Mutating a minibinder against an actinomycete ABM domain

The starting design was a 79-residue minibinder modelled with its second and third helices lying against the target, an ABM domain-containing protein from Actinomycetes.

Target sequence: MITRTCEATVLSGLIDQFLEFLAAAVSRFPSRYPGLLDQEILVDAGSVLYVSRWRSEADLVEYAGAHWREQPVVLPDEGRFLAKPLVVRHFTSYGLTKI

Starting binder sequence: NEELGEEEYEDMSMADRFRYLNHKSMAAVLEIREEDPDGTDPEAQRRIDYYIDLKRDYYELAEAYARLGPDARVRARVN

A model of the two together, with the target as the first chain:
Amino acid sequence: MITRTCEATVLSGLIDQFLEFLAAAVSRFPSRYPGLLDQEILVDAGSVLYVSRWRSEADLVEYAGAHWREQPVVLPDEGRFLAKPLVVRHFTSYGLTKI
Amino acid sequence: NEELGEEEYEDMSMADRFRYLNHKSMAAVLEIREEDPDGTDPEAQRRIDYYIDLKRDYYELAEAYARLGPDARVRARVN
């Protein structure tokens, strides 16, 4: 399992519109991408973190292409909201012991 | 993301070519926005709208070719 984060820096005054846009756009992903295990949107002021969890690297190649490690997926109208380039990071999960 | 050389681009699948062009169109939007941070230049806004439309088209083309799989580039070359 690979956890991907995509950080958006949103233009002043557009955060609520961006969140509505993003939520609508990513709501289609579970049916479109069988390897998408989980997704969530995290918000801190004008910073938005789209977190997605993927079954395998091959599933990330299907989603983001051969350069998935460095290249964000830029959604159709996303550019109207962004102040900065999207930043992607990837993580491997560390299991917690159940208490 | 970095500029690609001509040979690197031509070796990519069709889906990855359009992902690259989608990414470059977004980079162009951000460059224009940096030059006109207040959003007051009508010419800059027209250029932004042009690249947003291109970016949307490239995204949709990338998605269409991704459903054909990695063979799309090879099939196109043998036809």

Along helix 2, binder residues D16, R19, N22 and R33 hydrogen-bonded to the target's backbone, while H23, M26 and L30 rested against its loops. Helix 3 covered target L75 and P76 and formed two salt bridges, binder R56 with target D77 and binder E63 with target R32.

All structures and outcomes described here were computed, with each predicted complex judged at its interface, and none was measured. Each variant was made from the best design so far, called the template, and compared with it. Mutations always refer to the binder.

1. The first variant combined R33→W, K55→W and R56→N. R33 had hydrogen-bonded to the backbone of target G79 and L82, K55 to that of target L75 and P76, and R56 had paired with target D77. Predicted binding was greatly weakened relative to the template, and the complex could not be modelled reliably. Three positive, hydrogen-bonding side chains had gone at once, so no single mutation could be blamed.

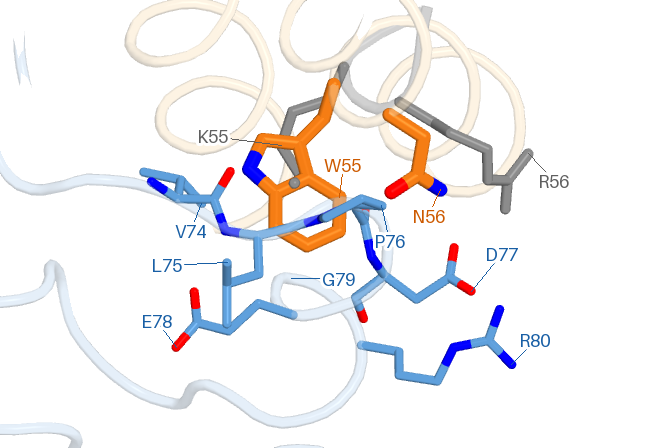
K55→W and R56→N near target V74 to R80, superimposed on the template's pose, with old side chains gray, new ones orange and target residues blue. These views use one predicted model apiece and draw its polar contacts as dashes; the text counts only contacts that most of the models share.

2. E2→F and R73→P changed two loop residues, neither in regular contact with the target. Incorporating them was predicted to boost affinity, and the variant became the template. F2 settled against target H67, E70 and Q71, and the binder's R19 backbone gained a hydrogen bond to target Q71, although a few contacts elsewhere faded. P73 stayed clear of the interface. The added aromatic surface was the likelier cause, but the mutations were not tested separately.

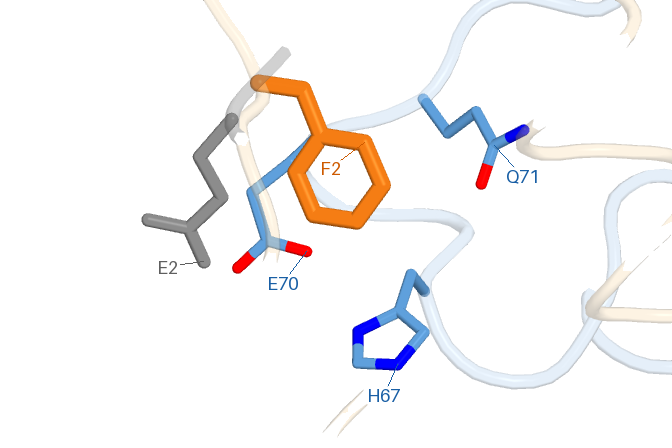
E2→F beside target H67, E70 and Q71.

3. R17→Q, H23→F and Y50→E came next. Of the old residues, only H23 had reached the target, grazing Q71 and P72. Under these mutations, modelled binding was better, and all three were carried forward. F23 lay against target P72, and binder L4 now met target H67, while Q17 and E50 made no lasting contact. Aromatic rings often stack well on proline, which offered a plausible explanation, though the other mutations may have contributed.

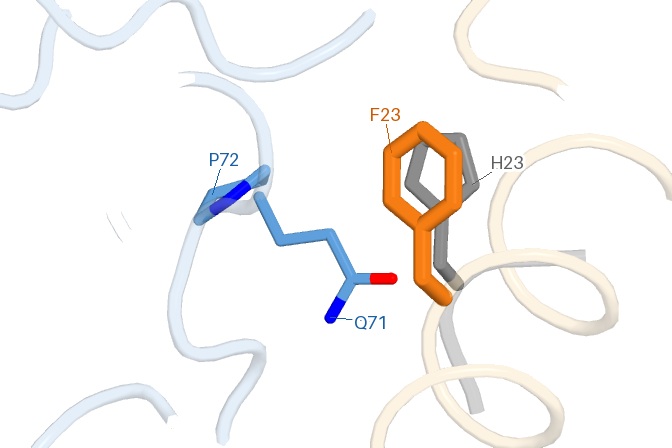
H23→F beside target Q71 and P72.

4. D16→S, N22→H and E63→D altered three polar contacts. D16 and N22 had hydrogen-bonded to the backbone of target A66 and V74, respectively, and E63 had paired with target R32. Given these mutations, the variant was expected to fall far short of the template in binding, and its placement was uncertain. Such bonds depend on reach and direction, so even a substitution that keeps the charge might have disrupted one.

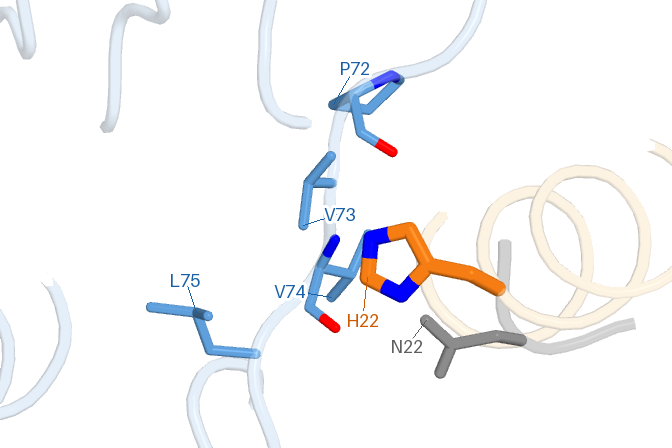
N22→H near target P72 to L75, superimposed on the template's pose.

5. Y20→A and F23→M removed two rings, the first brushing target Q71 and the second resting on target P72. Relative to the template, they made the predicted interaction much weaker. M23 still reached target P72 and added V74, but A20 touched nothing consistently, and binder F2 lost its hold on target H67, E70 and Q71. One or both rings may have helped support that neighboring patch.

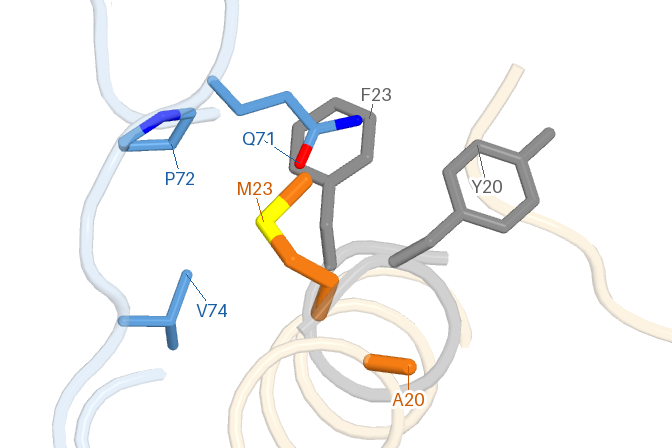
F23→M and Y20→A near target Q71, P72 and V74.

6. R33→L was tested alone. The arginine had leaned on target L11 and donated hydrogen bonds to the backbone of target G79 and L82. Predicted binding was sharply weakened, with no dependable docking arrangement. Leucine is shorter and its side chain cannot donate hydrogen bonds, so the result suggested that this site needed arginine's long reach and polar tip.

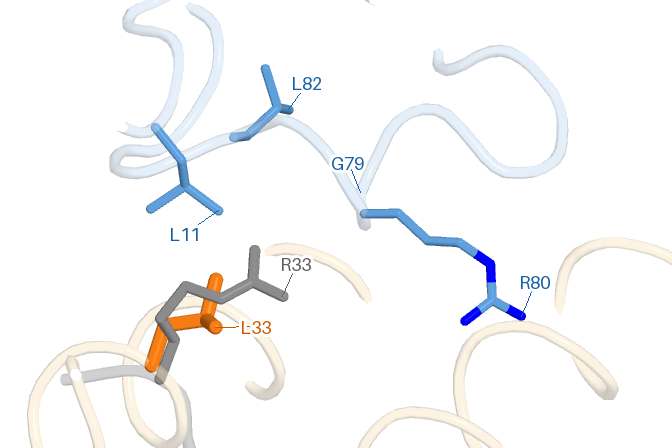
R33→L near target L11, G79, R80 and L82, superimposed on the template's pose.

7. This variant carried F2→Y, L4→E and R33→Q. F2 and L4 had shared target H67, while R33 bonded to the backbone of the target's G79 and L82. Incorporating the three was predicted to reduce affinity severely, and the binder's position was left in doubt. Glutamine can donate hydrogen bonds but lacks arginine's length and charge. That loss might have sufficed, leaving the effects of Y2 and E4 unknown.

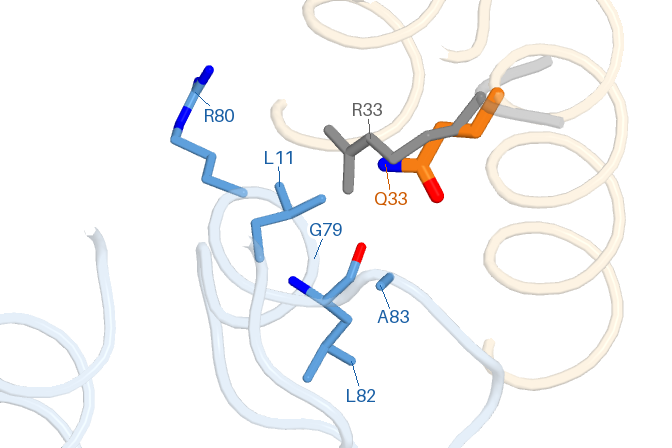
R33→Q near target L11, G79, R80, L82 and A83, superimposed on the template's pose.

8. Y20→S and R56→H replaced a tyrosine at the edge of target Q71 and an arginine that paired with target D77 while lying close to the like-charged target R80. Under these mutations, computed binding was far worse, and no trustworthy complex emerged. Histidine, shorter and mostly neutral, probably could not keep the salt bridge. However, Y20 had also been removed in variant 5, so either mutation could have mattered.

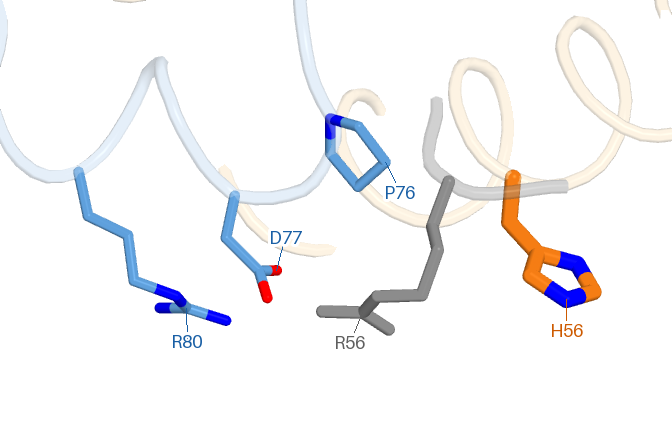
R56→H near target P76, D77 and R80, superimposed on the template's pose.

9. R19→E reversed a single charge. R19 had lain along target A64 and G65, with a hydrogen bond to the backbone of target E62 that came and went between models. The variant was expected to bind far less well than the template and could not be placed with confidence. Glutamate presumably suited this site poorly because it cannot donate a hydrogen bond to a backbone carbonyl and brings negative charge toward an acidic residue.

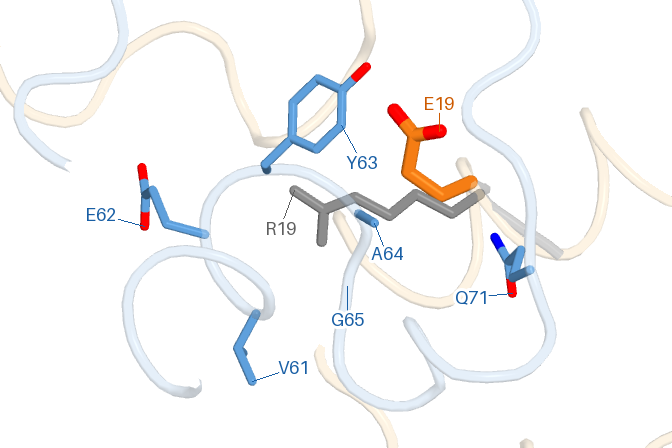
R19→E near target V61 to G65 and Q71.

10. F2→V, L30→I and E63→L affected three separate patches. F2 had covered target H67, E70 and Q71, L30 had touched target L82, K84 and P85, and E63 had paired with target R32. Together the mutations made the predicted interaction weaker than the template's. V2 and L63 no longer engaged the target, binder L4 came away from target H67, and I30 kept only target K84 and P85. The cost may have been spread across all three sites.

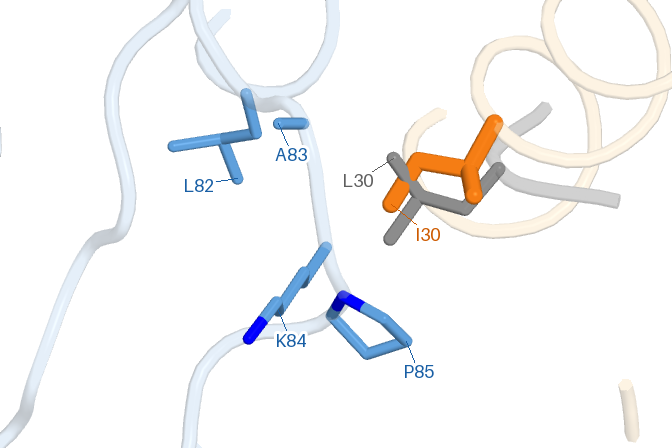
L30→I beside target L82 to P85.

11. F2→M, D49→K and Y59→L were introduced together. Besides the F2 patch around target H67, they involved D49's salt bridge to target R80 and Y59's contact with target L75 and P76. Predicted binding was greatly weakened, and the model gave no reliable view of the interface. Lysine would be expected to repel target R80, and two aromatic surfaces were also lost, but these effects could not be separated.

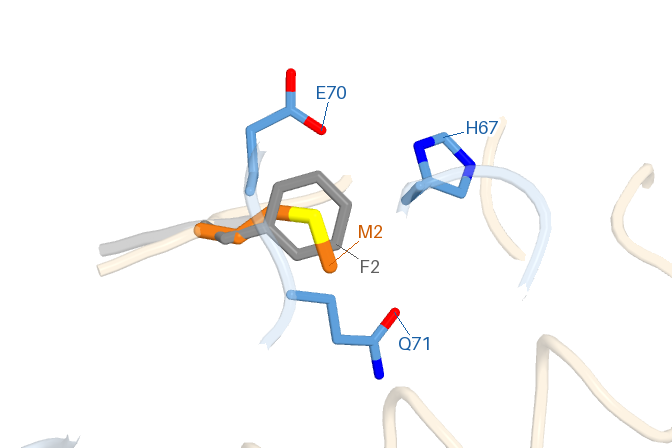
F2→M near target H67, E70 and Q71.

12. M26→Y and Y59→F changed a methionine nestled among target V74, G79 and L82 and the tyrosine over target L75 and P76. Incorporating them was predicted to reduce affinity substantially. Y26 touched target V74, L82 and L86 and hydrogen-bonded to the L86 backbone, but the binder shifted. F59 lost its footing, as did binder F2 and L4 at target H67. The bulkier residue at 26 may have displaced the binder, although the missing hydroxyl at 59 could also have contributed.

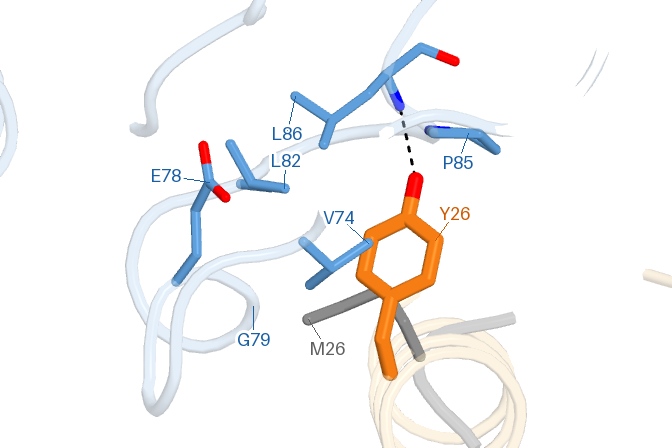
M26→Y among target V74, E78, G79, L82, P85 and L86.

13. R33→T and R67→Y replaced the arginine bonded to the backbone of target G79 and L82 and another that sat near the like-charged target R32. Under this pair, modelled binding was much worse, with no credible docked structure. Any relief of repulsion at 67 was probably outweighed by shortening residue 33, in keeping with every other substitution tried there.

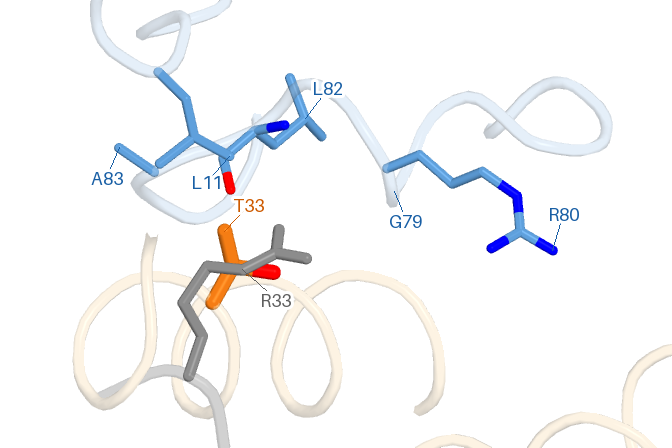
R33→T near target L11, G79, R80, L82 and A83, superimposed on the template's pose.

14. M26→S was made alone, changing the side chain that contacted target V74, G79 and L82. Given this mutation, the variant was expected to surpass the template in binding by a wide margin, and it became the new template. S26 only skimmed target V74. Binder L30 traded target L82 for A83, while binder R19 and R33 each lost a contact. These changes did not explain the gain. One possibility, consistent with variant 12, was that large residues here crowded the interface.

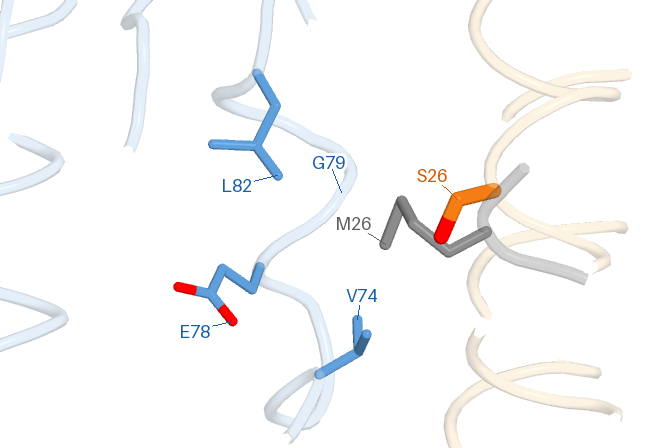
M26→S near target V74, E78, G79 and L82.

15. N22→D changed an asparagine that touched target V74 and hydrogen-bonded to its backbone. Relative to the template, it made the predicted interaction much weaker, and the binder had no well-defined position. Aspartate has nearly the same shape but trades the amide's donor group for a charged oxygen. The likely requirement was therefore a precisely placed donor facing the target's backbone carbonyl.

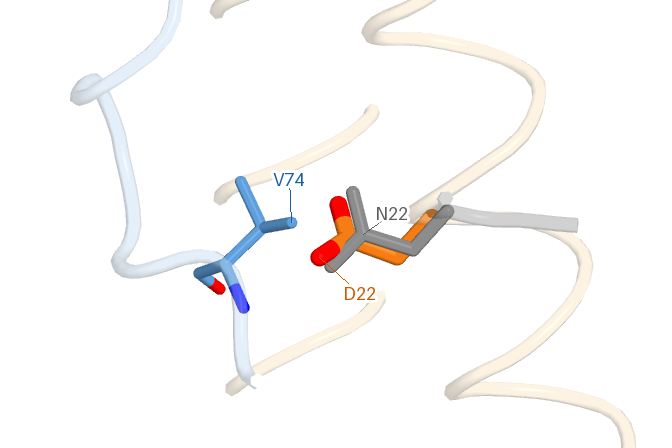
N22→D beside target V74.

16. Y9→F removed a hydroxyl from a helix 1 residue that lay outside the interface. Predicted binding was essentially unchanged, and the template was retained. F9 also stayed away from the target, which probably explained why the mutation mattered so little.

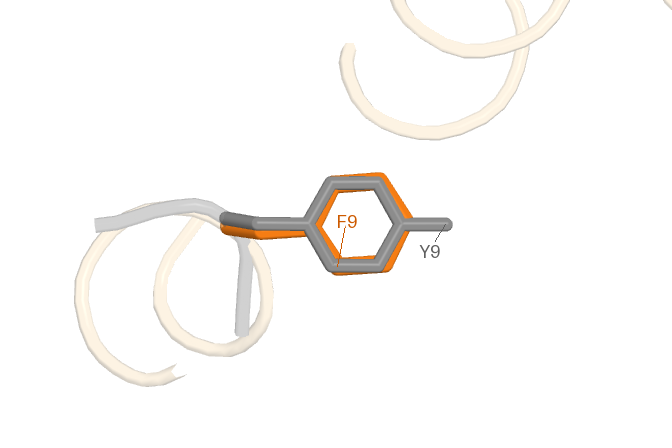
Y9→F, with no target residue near enough to be drawn.

17. S13→T, K55→A and A72→L changed two loop residues away from the interface and a lysine that by now only grazed target V74. Incorporating them was predicted to boost affinity, and all three entered the template. None of the new side chains held a target contact. Binder R19 bonded to the target E62 backbone again, and binder S26 and L30 met target V74 and L82, respectively, while a few other contacts lapsed. The benefit seemed indirect and could not be assigned to one mutation.

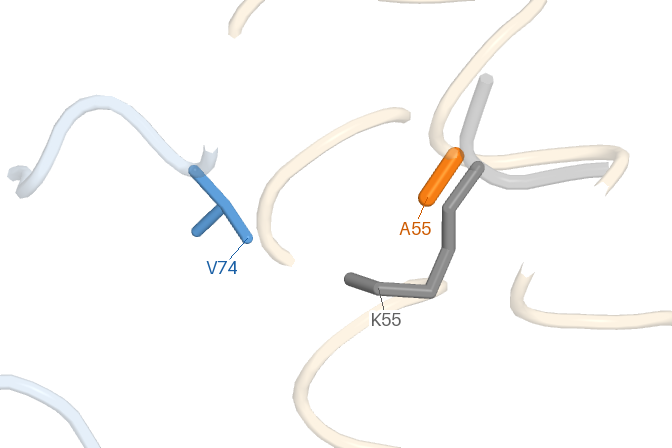
K55→A near target V74.

18. D16→T, N22→M and E63→Y replaced the residues bonded to the backbone of target A66 and V74 and the glutamate that engaged target R32 and Y33. Under these mutations, computed binding was far worse, and the binding mode was unresolved. Methionine lacks the donor implicated by variant 15, and tyrosine cannot supply glutamate's charge, though their separate costs were unknown.

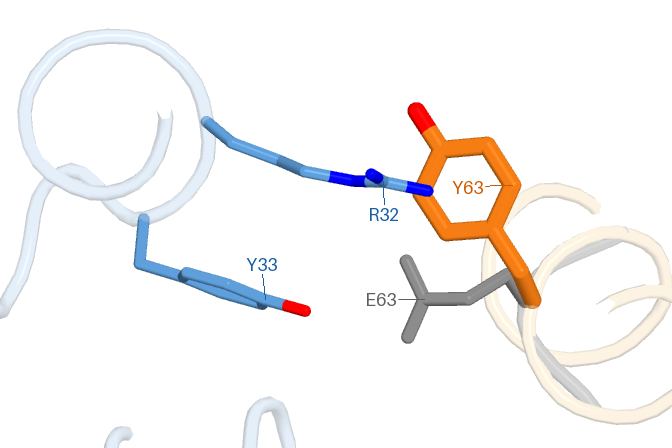
E63→Y near target R32 and Y33, superimposed on the template's pose.

The best design overall was variant 17, which carried E2→F, S13→T, R17→Q, H23→F, M26→S, Y50→E, K55→A, A72→L and R73→P. It was predicted to bind far better than the starting design, and its interface was modelled with confidence.

Final binder sequence: NFELGEEEYEDMTMADQFRYLNFKSSAAVLEIREEDPDGTDPEAQRRIDEYIDLARDYYELAEAYARLGPDLPVRARVN

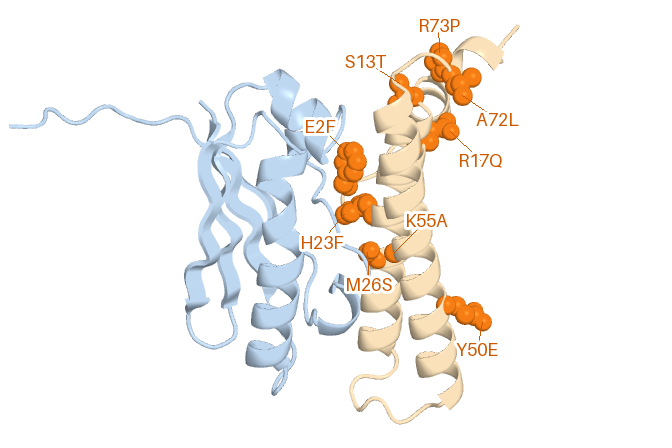
The final complex, with the target pale blue, the binder pale orange and side chains that differ from the start shown as orange spheres.

Against this target, the predictions favored a helix that presents hydrogen-bond donors to exposed backbone. The clearest requirements, each supported by a single mutation, were binder R19 at target E62, binder N22 at target V74 and binder R33 at target G79, R80 and L82. Between these anchors, a small serine at binder position 26 was strongly preferred to methionine.

Evidence from combined mutations was less direct. It favored aromatic rings at binder position 2 over target H67, E70 and Q71, at 23 over target P72, and at 59 over target L75 and P76. It also supported keeping binder L30 against target L82 to P85, binder D16 at target A66 and binder Y20 beside target Q71. Complementary charges completed the interface, with binder D49, R56 and E63 facing target R80, D77 and R32, respectively. The predictions argued against acidic residues at binder positions 19 and 22, bulk at 26, any of the tested replacements for R33, and disturbing those salt bridges.